Biochemist: The target is a DUF469 domain-containing protein from Alteromonadales: MNSVKNRRLRKKLYLDEFAMLGFEFSCTLNAKDSNDFDSLLSQLVEFVESRELSMGGGGDNTLFSAFICSDHRYKSVTDEDRAAITAWLDENTAIDNVIIGELIDANYGI

The starting nanobody, numbered sequentially like the target, is: DVQLVESGGGLVQPGGSLRLSCAASESIFSSFFMAWYRQGPGEQRELVAVISNADFTNYADSVKGRFTISRDNAKNMVYLLMSNLRPEDTAVYYCNRLSGGPWGQGTQVTVSS

In silico complex, binder last:
């Protein structure tokens, strides 16, 4: 019994070479007020976007959590991207309690 | 489609305890960070607690020390143990994965003095 998925079907279903991997993270953003929180969040978003990635999720100045994925359809976050985001978060003194997830399929979660 | 069913809410006096449960479809549960959110009357939904796929946890300051999130991957369950409840904890509580997805109906927690 053979099951064959041609390129068109693989692309429609985001399979194989069309899979989109991303990762989750959670942290504390130690902002003193809402203006400080907005500034810190803007810096984080700017860094994420500088790698042609996008971020979904949110929180407040105590608990923040997000999912990172590529800005481009059919592209995945790489281990290099994950490491760069991790390093950025770890180097920022206003950010604590960083938890970084593994790369997972954005559509299928595995 | 993933379905999430929250339960365990109820009416409780201040200082009381409740344990909320969230049942999820088995296919995606163990790979995701899972979270509890709550929405009070006239308010936006807010993130309350997060548990990673490796059981690391983070909490909002408003509940830290009083709430405990946990998960049982074998049963595809997430729990929120709430203690020392206050009237301001009154809300509909929802579970979801951080990357989003359909919201369940939630479970109402009412803390009445």
């Amino acid at each position: 019994m053979n099951s064959v998925k041609n390129r068109r079907l693989r692309k429609k279903l985001y399979l194989d070479e069309f899979a989109m991997l991303g990762f989750e993270f959670s942290c504390t953003l130690n902002a003193k007020d809402s203006n400080d929180f907005d500034s810190l969040l803007s810096q984080l978003v700017e860094f994420v976007e500088s790698r042609e990635l996008s971020m979904g999720g949110g929180g407040d100045n105590t608990l923040f959590s997000a999912f990172i994925c590529s800005d481009h359809r059919y592209k995945s976050v790489t281990d290099e991207d994950r490491a760069a985001i991790t390093a950025w978060l770890d180097e920022n003194t206003a950010i604590d309690n960083v938890i970084i997830g593994e790369l997972i399929d954005a559509n299928y979660g595995i | 489609d993933v379905q999430l069913v929250e339960s365990g809410g109820g009416l409780v006096q201040p200082g009381g305890s409740l344990r909320l449960s969230c049942a999820a479809s088995e296919s995606i549960f163990s790979s995701f960070f899972m979270a509890w959110y709550r929405q009070g009357p006239g308010e936006q939904r807010e993130l309350v607690a997060v548990i990673s796929n490796a059981d690391f946890t983070n909490y909002a300051d408003s509940v830290k020390g009083r709430f405990t999130i946990s998960r049982d991957n074998a049963k595809n369950m997430v729990y929120l143990l709430m203690s020392n409840l206050r009237p301001e904890d009154t809300a509909v509580y929802y579970c979801n994965r951080l990357s989003g997805g359909p919201w369940g109906q939630g479970t109402q927690v009412t803390v009445s003095s």

Structural biologist: All structures and effects on binding here are predictions, and may be mistaken.

Biochemist: What does F56->R + L98->I do to the nanobody?

Structural biologist: F56 in CDR2 rests on target I99, and L98 in CDR3 on target S65. The pair is expected to enhance affinity, so both mutations stay. R56 keeps the I99 contact and adds a hydrogen bond to the target's V98 backbone, while I98 touches both S65 and A66. Either gain could be responsible.

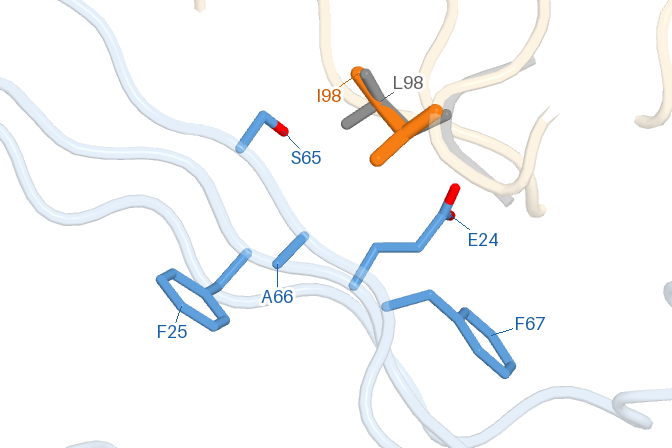
L98->I near target S65 and A66, with the old side chain gray, the new one orange and target residues blue. In every panel, a dashed line is a polar contact in that particular model; the discussion ignores those that don't recur across predictions.

Biochemist: Next is S31->K, in CDR1.

Structural biologist: S31 hydrogen-bonds to the backbone of target G109. Predicted affinity is essentially unchanged, and the mutation is not kept. The lysine gives up that bond and only grazes target E24 and I104, though binder N58 gains contact with target T28.

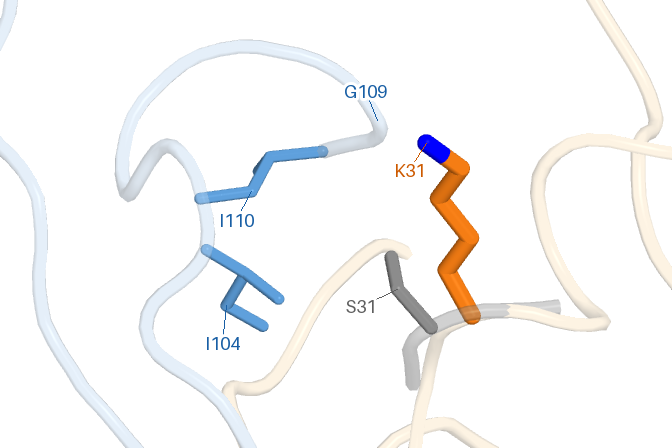
S31->K beside target I104, G109 and I110.

Biochemist: And F33->H?

Structural biologist: This CDR1 phenylalanine lies against target E24, F25, S26, I99 and G101, with a backbone hydrogen bond to E24. The predicted effect is strongly negative, and no reliable binding pose emerges. A smaller, more polar ring probably fills this partly hydrophobic patch poorly.

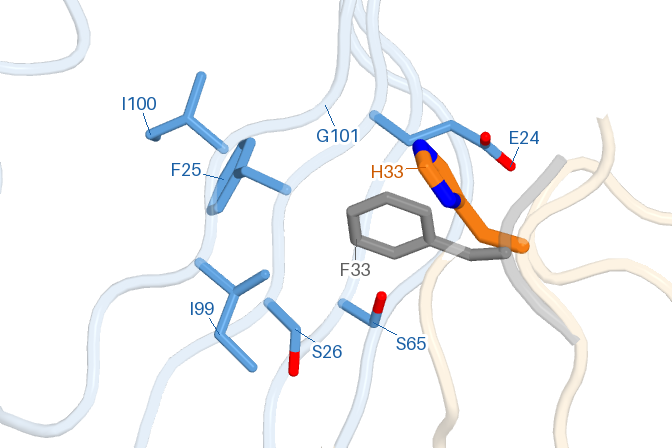
F33->H overlaid on the earlier pose, near target E24, F25 and I99.

Biochemist: How about two tryptophans, S52->W + S99->W?

Structural biologist: S52 in CDR2 skims target I99, and S99 in CDR3 touches target F67. The variant is expected to reduce affinity sharply, and its placement becomes uncertain. One or both bulky rings may not fit where a serine did.

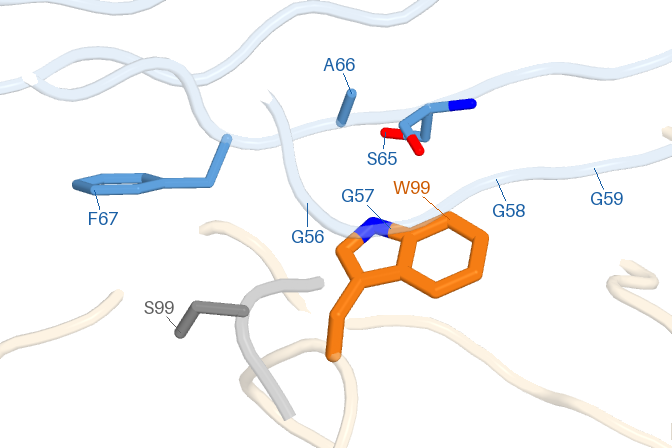
S99->W overlaid on the earlier pose, near target G57, S65 and F67.

Biochemist: What happens with S31->M + R56->F + N58->Y?

Structural biologist: S31 and R56 bond to the target backbone at G109 and V98. N58, in CDR2, bonds to target S26 and the N97 backbone, and touches I99. The predicted effect is very negative, with no dependable pose. The starting design accommodates F56, so I suspect the loss of N58's polar contacts, though it isn't isolated.

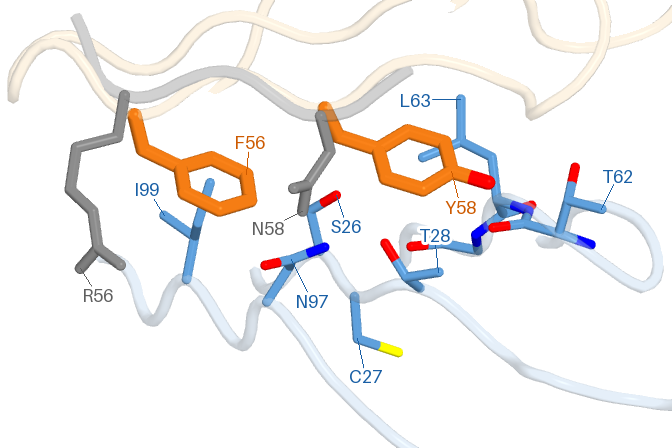
N58->Y and R56->F overlaid on the earlier pose, near target S26, N97 and I99.

Biochemist: Suppose we take S31->K + R56->W.

Structural biologist: Again, the old residues bond to the backbone of target G109 and V98. This pair is expected to reduce affinity greatly. K31 touches G109 and W56 touches I99, but both hydrogen bonds vanish. Since S31->K alone is neutral, the tryptophan is the likelier cause.

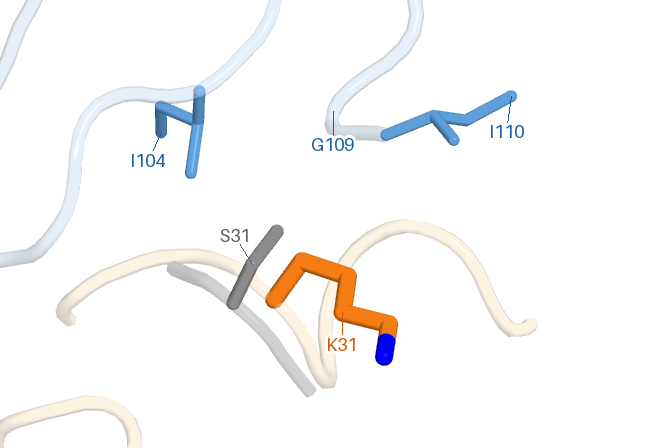
S31->K next to target I104, G109 and I110.

Biochemist: What about N58->F + I98->L?

Structural biologist: N58 bonds to target S26 and N97, while I98 sits on S65 and A66. Here the predicted effect is heavily negative, and the nanobody finds no convincing pose. Leucine merely restores the starting residue, which points toward position 58, where a phenyl ring adds bulk and cannot replace the amide's hydrogen bonds.

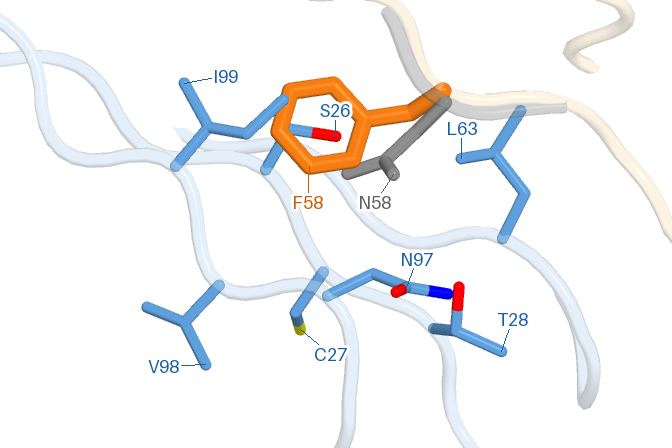
N58->F overlaid on the earlier pose, near target S26, T28 and N97.

Biochemist: And proline, with F33->P?

Structural biologist: F33 supplies the ring against target F25 and I99 and the backbone bond to E24. Proline is expected to reduce affinity severely, leaving no trustworthy pose. It removes the ring, lacks a backbone NH and constrains the loop, any of which could matter.

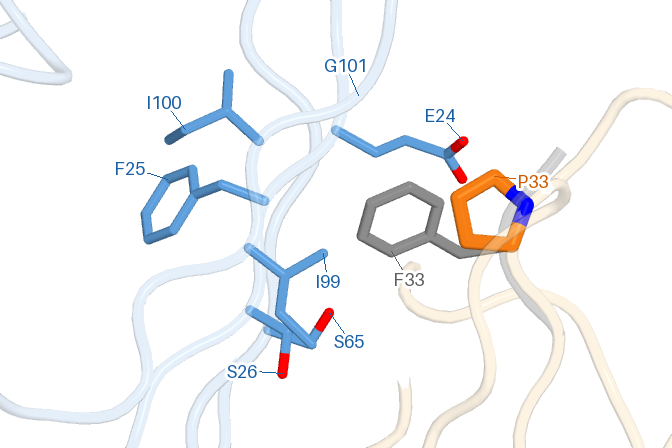
F33->P overlaid on the earlier pose, near target E24, F25 and I99.

Biochemist: Next comes S30->R + S31->K + N53->S.

Structural biologist: S30 in CDR1 has no lasting contact, S31 bonds to target G109, and N53 in CDR2 brushes G101 and E102. The predicted effect is positive, making this the best design so far. R30 lies against target Y108 and G109 and bonds to the Y108 backbone. K31 forms a salt bridge with E102, touches I104 and bonds to G109 backbone to backbone. S53 makes no steady contact, while binder F32 gains target Y108. Because K31 alone is neutral, its usefulness seems to depend on the accompanying mutations.

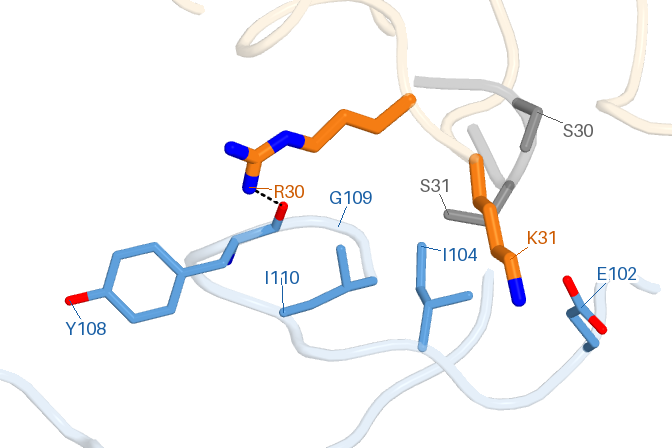
S30->R and S31->K near target E102, Y108 and G109.

Biochemist: What does N58->A do?

Structural biologist: N58 now touches target T28 besides bonding to S26 and N97. Trimming it is expected to reduce affinity. Alanine barely reaches the target, and binder F33 and V50 also lose contact with S26. With no added bulk to blame, the amide's hydrogen bonds themselves appear valuable.

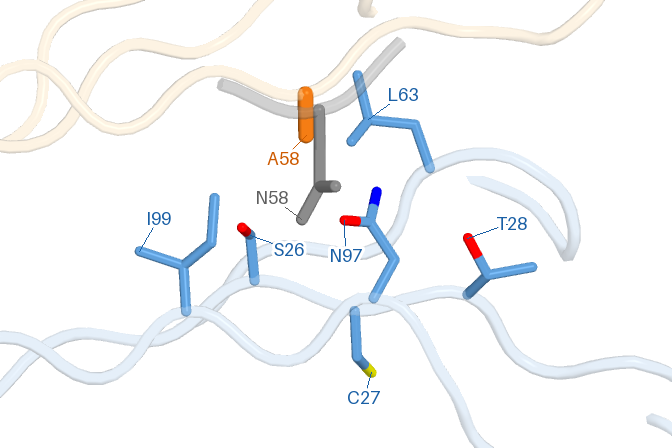
N58->A near target S26, T28 and N97.

Biochemist: And A54->D, in CDR2?

Structural biologist: A54 has no steady contact with the target. The mutation is expected to enhance affinity and is carried forward. Aspartate makes no steady contact either, but binder V50 gains target S65, and R56 bonds to the I100 backbone. The loop may settle differently, though the contacts don't establish why.

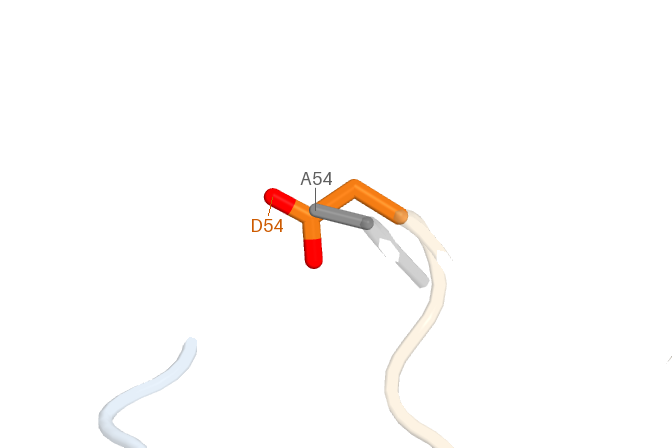
A54->D, with no target residue close enough to be drawn.

Biochemist: How does F32->L fare?

Structural biologist: F32 in CDR1 spans target I104, Y108 and G109. The predicted effect is negative. Leucine retains only G109, and although K31 picks up target I110, the R30 bond to Y108 and the K31 salt bridge disappear. The phenyl ring may help position its neighbors.

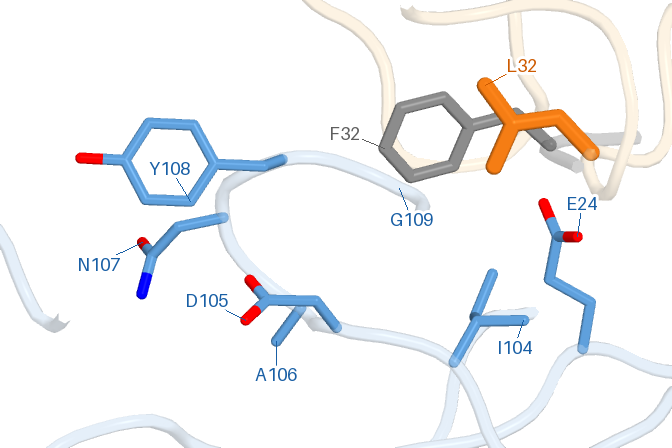
F32->L near target I104, Y108 and G109.

Biochemist: Then F32->P + S99->Y?

Structural biologist: F32 covers that same patch, and S99 touches target F67. Together they are expected to reduce affinity markedly. Y99 makes extensive contacts, including hydrogen bonds to the backbone of target S65, A66 and F67. However, P32 keeps only I104, and the R30 hydrogen bond and K31 salt bridge are lost. Disruption of CDR1 may outweigh anything tyrosine offers.

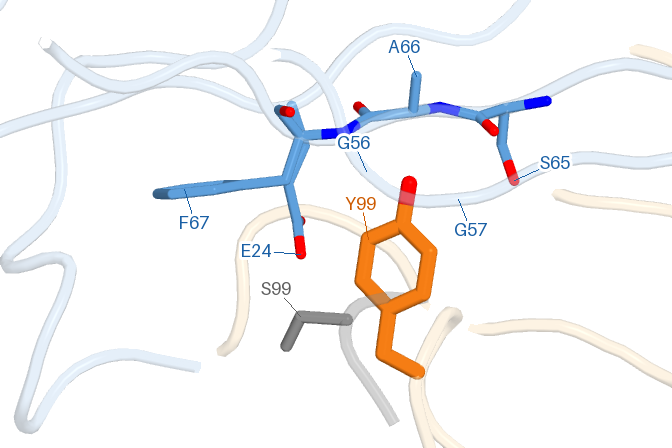
S99->Y near target S65, A66 and F67.

Biochemist: What about the conservative pair F32->Y + V50->I?

Structural biologist: F32 meets target I104, Y108 and G109, while V50 in CDR2 meets S26, L63 and S65. The predicted effect is strongly negative. I50 keeps the same partners and Y32 bonds to the G109 backbone, but position 32 loses Y108, and the R30 bond and K31 salt bridge go too. The hydroxyl may displace CDR1, though crowding by isoleucine is also possible.

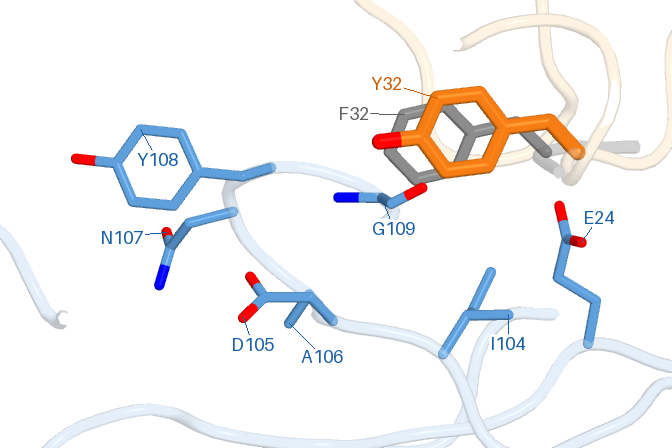
F32->Y beside target I104, Y108 and G109.

Biochemist: Consider F33->L + R56->Y + T57->P.

Structural biologist: F33 covers the patch around target F25, R56 touches I99 and bonds to I100, and T57 in CDR2 just grazes I99. This variant is expected to reduce affinity substantially. The pose shifts, L33 retains only E24 and I99, and Y56 and P57 hardly reach I99. The R30 bond and K31 salt bridge also break. Lost packing at 33 and lost bonding at 56 plausibly both contribute.

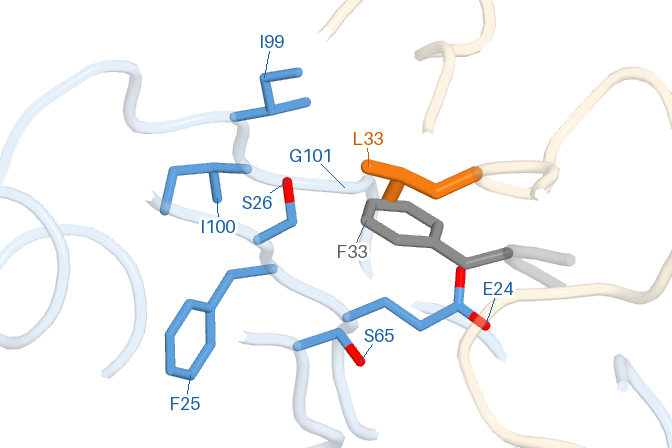
F33->L near target E24, F25 and I99.

Biochemist: And R56->S by itself?

Structural biologist: R56 lies along target I99 and bonds to the I100 backbone. For serine, the predicted effect is negative. It still touches I99 but loses the hydrogen bond, and binder R30 loses its bond to Y108. Arginine's combination of reach and hydrogen-bond donors seems to suit this strip of backbone.

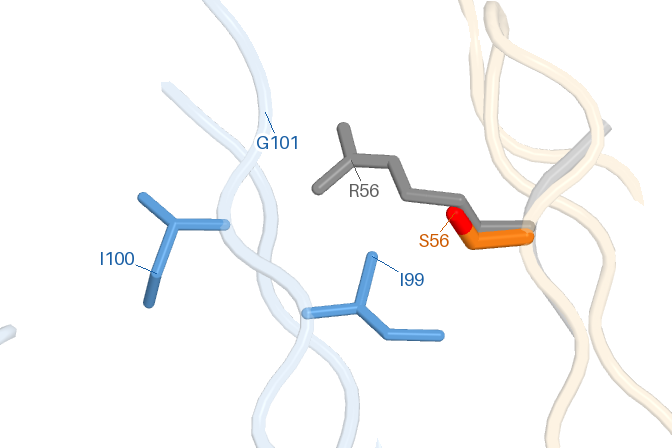
R56->S near target I99, I100 and G101.

Biochemist: What follows from F32->I + S52->A + Y59->N?

Structural biologist: F32 contacts target I104, Y108 and G109. In CDR2, S52 skims target I99, and Y59 skims T28, T62 and L63. The combination is expected to reduce affinity. A52 and N59 remain marginal, while I32 keeps only G109, and the R30 bond and K31 salt bridge are lost. The resemblance to F32->L suggests the missing ring is the main cause.

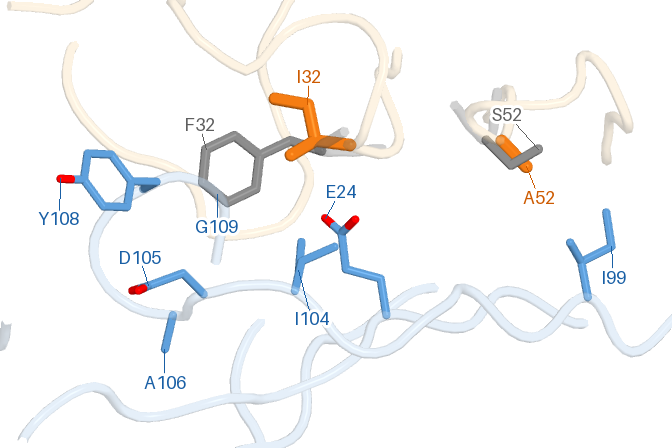
F32->I and S52->A near target I99, I104, Y108 and G109.

Biochemist: And F32->E + R56->I + I98->L?

Structural biologist: F32 rests on target I104, Y108 and G109, R56 bonds to I100, and I98 touches S65 and A66. The predicted effect is large and negative. E32 retains only G109, I56 touches I99 without a hydrogen bond, and L98 trades A66 for E24. The R30 bond and K31 salt bridge vanish again. A carboxylate probably suits the hydrophobic patch poorly, but the three effects can't be separated.

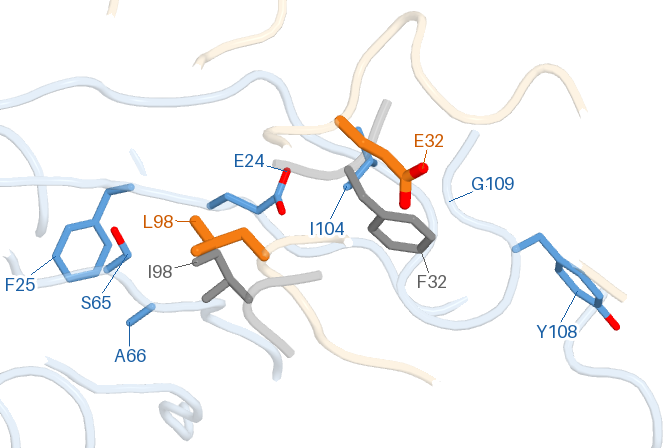
F32->E and I98->L near target S65, A66, I104 and G109.

Biochemist: Which design comes out best overall?

Structural biologist: The one carrying S30->R + S31->K + N53->S + A54->D + F56->R + L98->I. Its interface is confidently predicted, and it is expected to enhance affinity greatly over the start.

Its sequence is: DVQLVESGGGLVQPGGSLRLSCAASESIFRKFFMAWYRQGPGEQRELVAVISSDDRTNYADSVKGRFTISRDNAKNMVYLLMSNLRPEDTAVYYCNRISGGPWGQGTQVTVSS

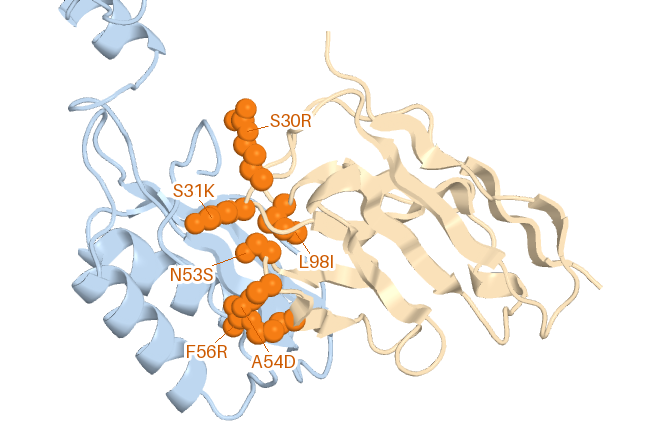
The final complex, with the target pale blue, the binder pale orange and side chains that differ from the start as orange spheres.

Biochemist: So what does this target want from a binder?

Structural biologist: The predictions favor phenylalanines at binder positions 32 and 33, the first against target I104, Y108 and G109, the second across E24 to S26, I99 and G101. Beside them, long basic side chains at 30 and 31 reach the Y108 backbone and E102. In CDR2, they favor arginine at 56 and asparagine at 58 for hydrogen bonds to the target backbone and S26, plus aspartate at 54 for unclear reasons. V50, I98 and S99 provide compact packing along the target strand from L63 to F67, though none is tested alone.

The predictions argue against replacing either phenylalanine, even conservatively, or removing the hydrogen-bonding groups at 56 and 58. Variants with new aromatic bulk at 52, 56, 58 or 99 also fare poorly, though always alongside other mutations.